# Mutating a nanobody against a CopG family regulator

The nanobody studied here covers a largely helical surface on a CopG family transcriptional regulator from the TACK group of archaea. The surface mixes hydrophobic and charged side chains and extends onto neighbouring loops and a strand.

Target sequence: MSDFKFEVAVEKLDKALPLPRELSEQVKESLGSVSRKILSEMKKEAVQCPVLGRRVPFLQCYACKNFVRRVRGIVYCRGDPLG

Starting binder: QLQLVESGGGLVQAGGSLRLSCTASGSTFYWGWFRQGPGKEREFVAYINSDRSTTEYADSVKGRFTISRDNAKNTLYLQMNSLKSEDTAVYYCAALASSGVRYGIVWGKGTRVTVSS

All structures and effects below come from a structural model, so they are plausible predictions that no experiment has checked. Numbering is sequential along each chain, not by an antibody scheme. Every mutation is in the binder and is made on the running best, initially the starting design.

## Step 1

Binder Tyr30 lies against target Met42, Glu45, Phe58 and Leu59 and hydrogen-bonds to Glu45. What follows from mutating tyrosine 30 to asparagine?

Prediction: The modelled interaction gets weaker, and the mutation is dropped. The binder cannot be placed reliably; asparagine is probably too short to replace the ring's contacts.

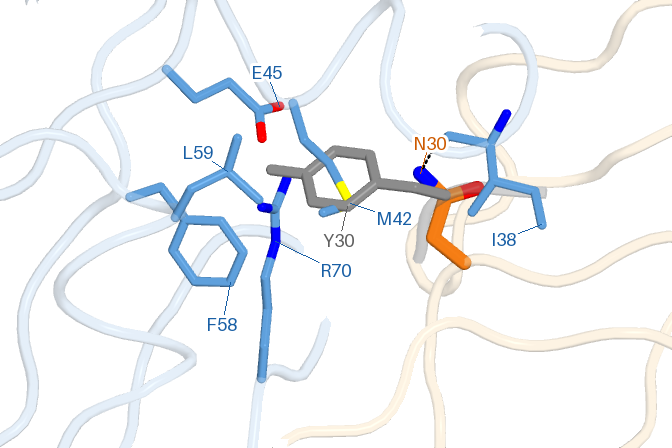
Tyrosine 30 (gray) to asparagine (orange), with target residues in blue, including Met42, Glu45, Phe58 and Leu59. Throughout, dashed lines are the polar contacts of just the one model drawn; a bond that most other predictions lack is treated as absent in the text.

## Step 2

Binder Tyr103 touches target Leu23, Gln26, Val27, Leu59 and Ala63 and hydrogen-bonds to the Leu59 backbone, while binder Tyr30 bonds to target Glu45. What if tyrosine 30 to phenylalanine is paired with tyrosine 103 to phenylalanine?

Prediction: The pair is predicted to weaken binding and is not kept. Phe30 touches only target Ile38 and Met42, while Phe103 keeps most of its packing. Both hydroxyl hydrogen bonds vanish, a likely cost that cannot be assigned to either mutation alone.

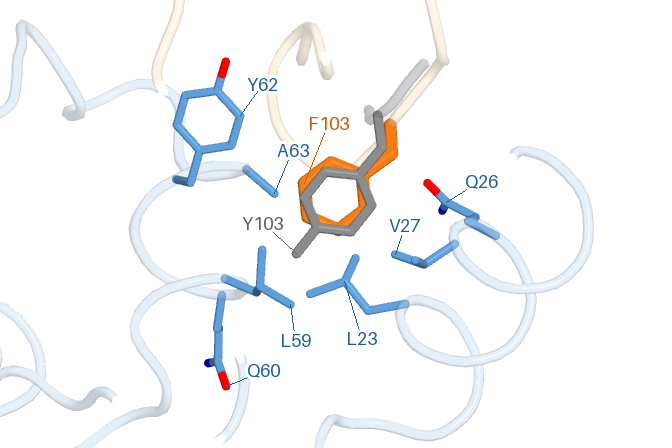
Tyrosine 103 to phenylalanine, near target Leu23, Gln26, Val27, Leu59 and Ala63.

## Step 3

Binder Phe29 sits among target Phe58, Tyr62, Phe67 and Arg70, and the backbone of binder Leu96 hydrogen-bonds to that Tyr62. How do phenylalanine 29 to tryptophan and leucine 96 to methionine fare together?

Prediction: The modelled interface deteriorates sharply, and both are discarded. No dependable binding arrangement emerges. Tryptophan may be too bulky here, though methionine could contribute.

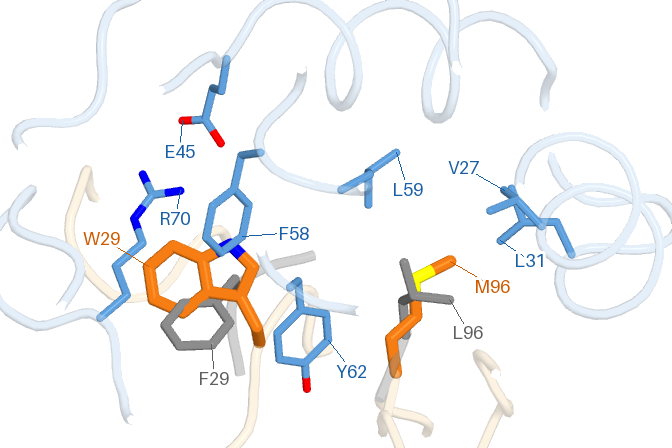
Phenylalanine 29 to tryptophan and leucine 96 to methionine, with target Leu31, Phe58, Tyr62 and Arg70.

## Step 4

Binder Glu56 forms a salt bridge with target Lys37 but lies near the target's like-charged Glu41. What does glutamate 56 to arginine do?

Prediction: Modelled binding is essentially unchanged, so Glu56 stays. Arg56 pairs with target Glu41 instead, apparently trading one salt bridge for another of similar value.

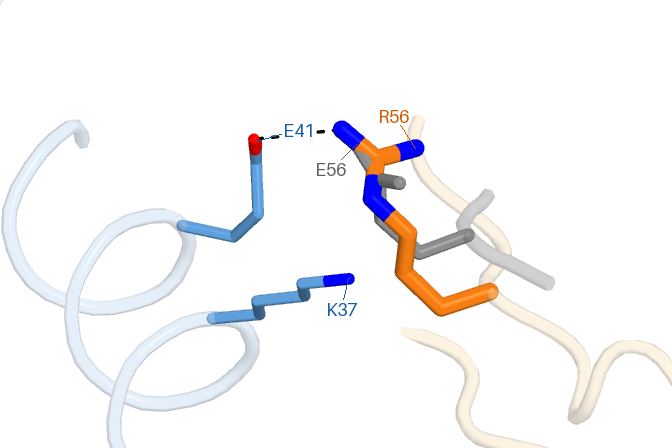
Glutamate 56 to arginine, with target Lys37 and Glu41.

## Step 5

Binder Tyr30 meets both the target's charged Glu45 and its hydrophobic Met42, Phe58 and Leu59. What is the effect of tyrosine 30 to isoleucine?

Prediction: The modelled interaction gets much weaker, and tyrosine remains. The binder's placement becomes uncertain. Hydrophobicity alone seems insufficient without tyrosine's reach and hydroxyl.

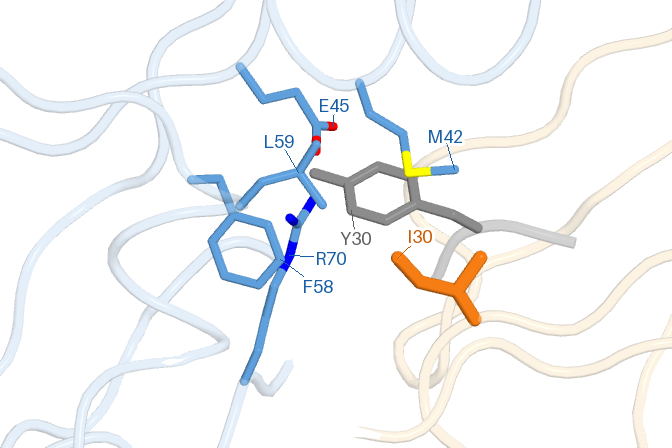
Tyrosine 30 to isoleucine, beside target Met42, Glu45, Phe58 and Leu59.

## Step 6

Binder Phe29 contacts target Phe58, Tyr62, Phe67 and Arg70, whereas binder Arg52 has no consistent partner. What comes of phenylalanine 29 to tyrosine with arginine 52 to glycine?

Prediction: The modelled interface improves, making this the running best. Tyr29 keeps those contacts and adds a hydrogen bond to the backbone of target Arg70. That bond plausibly helps, but Gly52, though also without a partner, may share the credit.

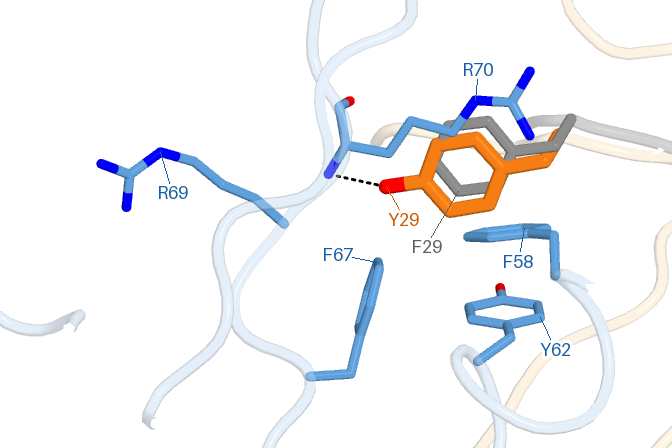
Phenylalanine 29 to tyrosine, among target Phe58, Tyr62, Phe67 and Arg70.

## Step 7

Binder Tyr30 spans target Met42, Glu45, Phe58 and Leu59, while binder Val101 only grazes target Leu23 and Ala63. What happens with tyrosine 30 to asparagine plus valine 101 to glycine?

Prediction: Binding is predicted to weaken greatly, and neither is kept. Asn30 reaches only target Met42, and binder Tyr29 loses its bond to target Arg70. Gly101 grazes the same residues as valine. Step 1 points toward asparagine as a cause, though glycine's flexibility may add to it.

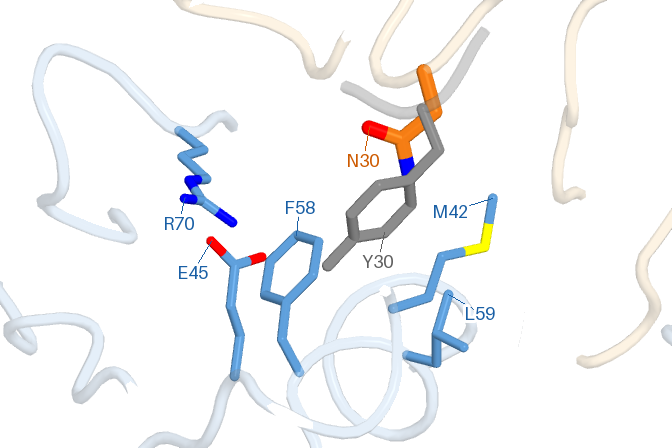
Tyrosine 30 to asparagine, with target Met42, Glu45, Phe58, Leu59 and Arg70.

## Step 8

Binder Tyr30 offers a ring to target Met42, Phe58 and Leu59 and a hydrogen bond to target Glu45. How does tyrosine 30 to histidine compare?

Prediction: The modelled interaction weakens, leaving the running best unchanged. His30 retains target Met42 and Phe58 but misses Glu45 and Leu59, suggesting that a smaller ring does only part of the job.

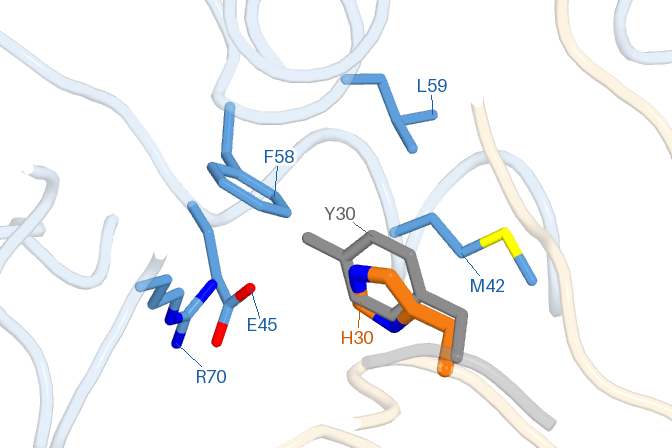
Tyrosine 30 to histidine, near target Met42, Glu45, Phe58 and Leu59.

## Step 9

Binder Ser53 hydrogen-bonds to target Lys12, and binder Val101 brushes target Leu23 and Ala63. What do serine 53 to aspartate and valine 101 to isoleucine produce?

Prediction: The modelled interface holds about level, and neither is adopted. Asp53 forms a salt bridge with target Lys12, and Ile101 bonds backbone to backbone with target Ala63. These gains may be offset at target Glu45, which lies near the new negative charge and loses its packing with binder Tyr30.

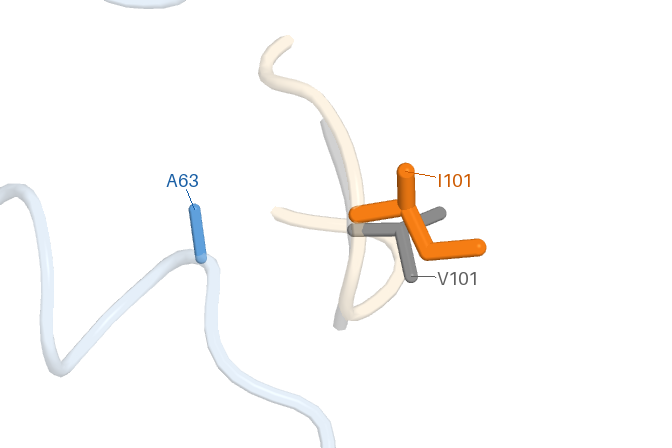
Valine 101 to isoleucine, beside target Ala63.

## Step 10

With binder Tyr30 still against target Met42, Glu45, Phe58 and Leu59, what results from tyrosine 30 to valine?

Prediction: The modelled interface deteriorates severely, and valine is rejected. Val30 scarcely reaches target Met42, so the short, branched side chain probably leaves this patch uncovered.

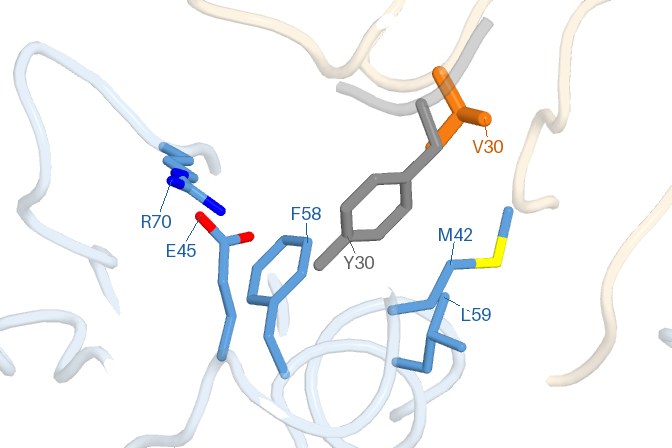
Tyrosine 30 to valine, with target Met42, Glu45, Phe58 and Leu59.

## Step 11

Binder Trp31 makes no lasting contact with the target. What does tryptophan 31 to methionine do?

Prediction: This mutation is predicted to strengthen binding and joins the running best. Met31 has no lasting contact either, so contacts do not explain the gain. An indirect effect on neighbouring binder Tyr29 and Tyr30 is possible.

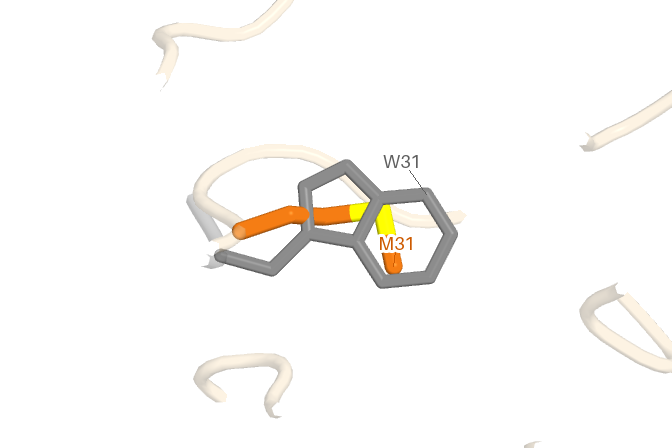
Tryptophan 31 to methionine, with no target residue near enough to draw.

## Step 12

Binder Tyr29 now rests on target Tyr62, Phe67 and Arg70 and bonds to the Arg70 backbone; binder Ala97 just skims that Tyr62. What if tyrosine 29 to tryptophan accompanies alanine 97 to leucine?

Prediction: The modelled interaction becomes far weaker, and both are dropped. The model finds no trustworthy placement. Crowding is plausible, as in step 3, but neither step isolates tryptophan.

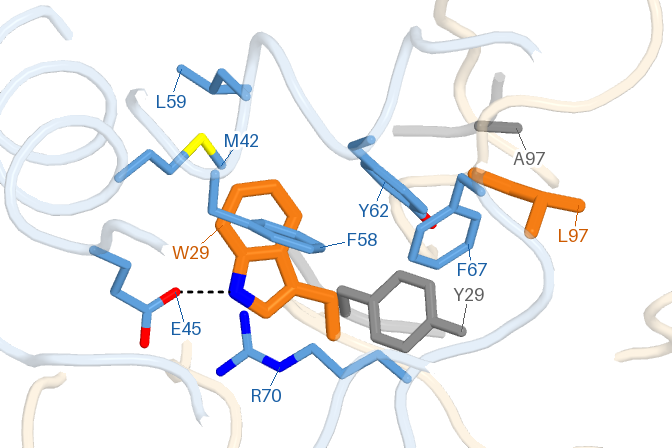
Tyrosine 29 to tryptophan and alanine 97 to leucine, near target Phe58, Tyr62, Phe67 and Arg70.

## Step 13

Binder Gly100 shares a backbone-to-backbone hydrogen bond with target Lys65. How does glycine 100 to phenylalanine fare?

Prediction: Predicted binding weakens markedly, so glycine stays. Phe100 lies against target Val27, Tyr62 and Ala63, but the backbone bond disappears and the binder shifts. Despite new polar contacts, binder Tyr29 loses its bond to target Arg70, and binder Asp51 its salt bridge with target Lys12. Accommodating the ring appears to displace better interactions.

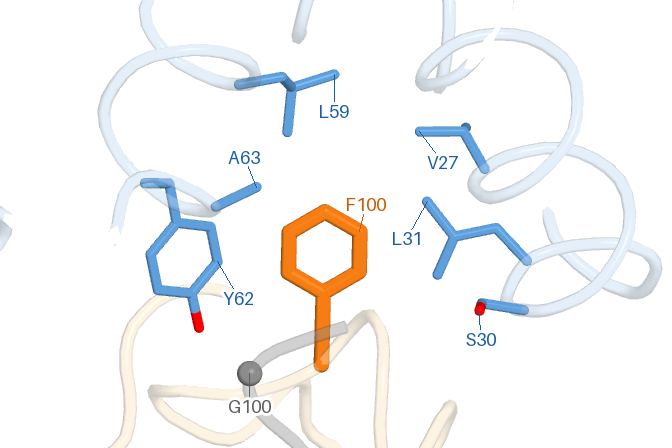
Glycine 100 to phenylalanine, with the old binder overlaid on the new pose, near target Val27, Tyr62 and Ala63.

## Step 14

Binder Thr54 sits against target Glu41. What is the effect of threonine 54 to lysine?

Prediction: The modelled interaction gets stronger, and Lys54 enters the running best. It hardly touches target Glu41 and forms no salt bridge, though longer-range attraction may help. The gain could also reflect new contacts elsewhere: binder Leu96 and Tyr103 pack against target Tyr62 and Leu31 respectively, and the binder's Val101 backbone bonds to target Gln26.

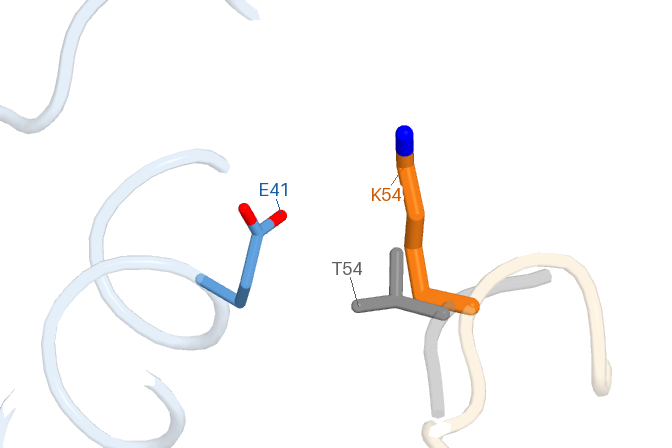
Threonine 54 to lysine, beside target Glu41.

## Step 15

Binder Tyr47 covers target Ile38 and Met42. What follows from tyrosine 47 to threonine?

Prediction: The modelled interface deteriorates greatly, and the mutation is discarded. Thr47 reaches only target Ile38, while binder Tyr29 leaves target Phe67 and Arg70 for Met42 and Glu45. The large ring probably both covers the helix and helps position nearby binder residues.

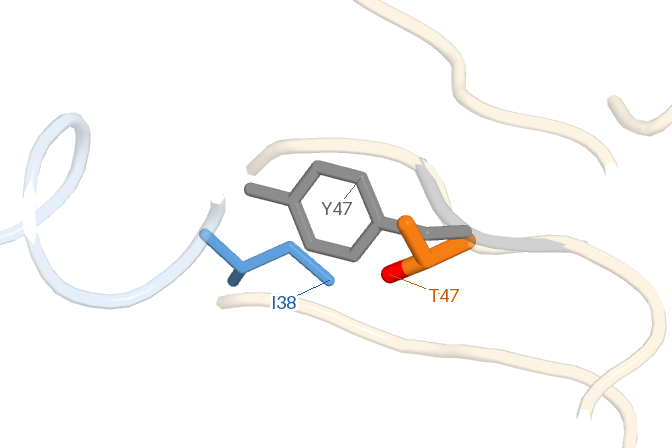
Tyrosine 47 to threonine, with the old binder overlaid on the new pose, beside target Ile38.

## Step 16

Starting again from binder Tyr47 on target Ile38 and Met42, what does tyrosine 47 to lysine do?

Prediction: Lysine is predicted to weaken binding substantially and is not kept. The binder's position is left in doubt. A flexible, charged side chain is presumably a poor match for this hydrophobic patch.

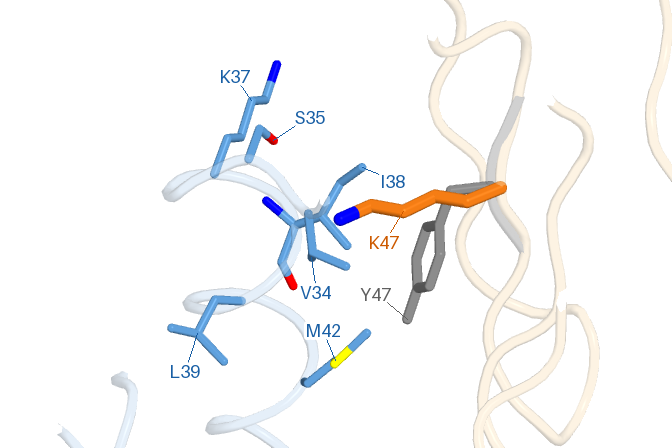
Tyrosine 47 to lysine, with the variant overlaid on the earlier pose, near target Val34, Lys37, Ile38 and Met42.

## The overall best design

The design from step 14 is predicted to bind far more strongly than the start. It carries phenylalanine 29 to tyrosine, tryptophan 31 to methionine, arginine 52 to glycine and threonine 54 to lysine, and its interface is modelled with confidence.

Final binder: QLQLVESGGGLVQAGGSLRLSCTASGSTYYMGWFRQGPGKEREFVAYINSDGSKTEYADSVKGRFTISRDNAKNTLYLQMNSLKSEDTAVYYCAALASSGVRYGIVWGKGTRVTVSS

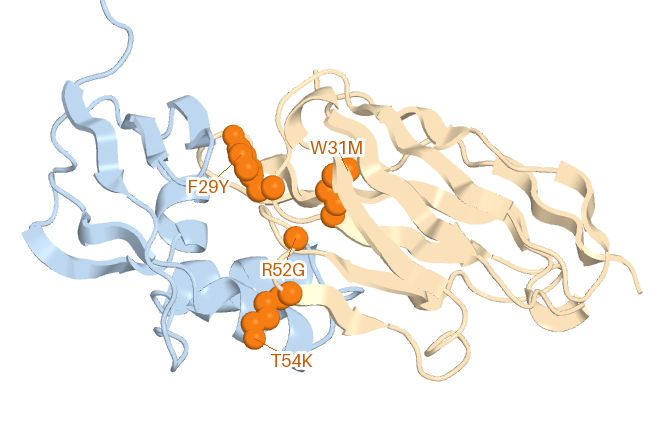
The final complex, with the target pale blue, the binder pale orange and side chains that differ from the start as orange spheres.

## What this target wants from a binder

The predictions favor tyrosines at binder positions 29, 30, 47 and 103. Tyr30 covers target Met42, Phe58 and Leu59 while bonding to Glu45, and every variant replacing it fares worse. Tyr47 supplies a broad ring for target Ile38 and Met42. Tyr29 and Tyr103 combine packing with hydrogen bonds to the target backbone, although the evidence for both comes from paired mutations.

Around these, the model favors binder Gly100, Met31 and Lys54, with Gly52 carried alongside Tyr29. Binder position 56 accepts glutamate or arginine, as the target offers a partner for each. The predictions argue against smaller side chains at binder position 30, threonine or lysine at 47, a bulky ring at 100 and, less certainly, tryptophan at 29.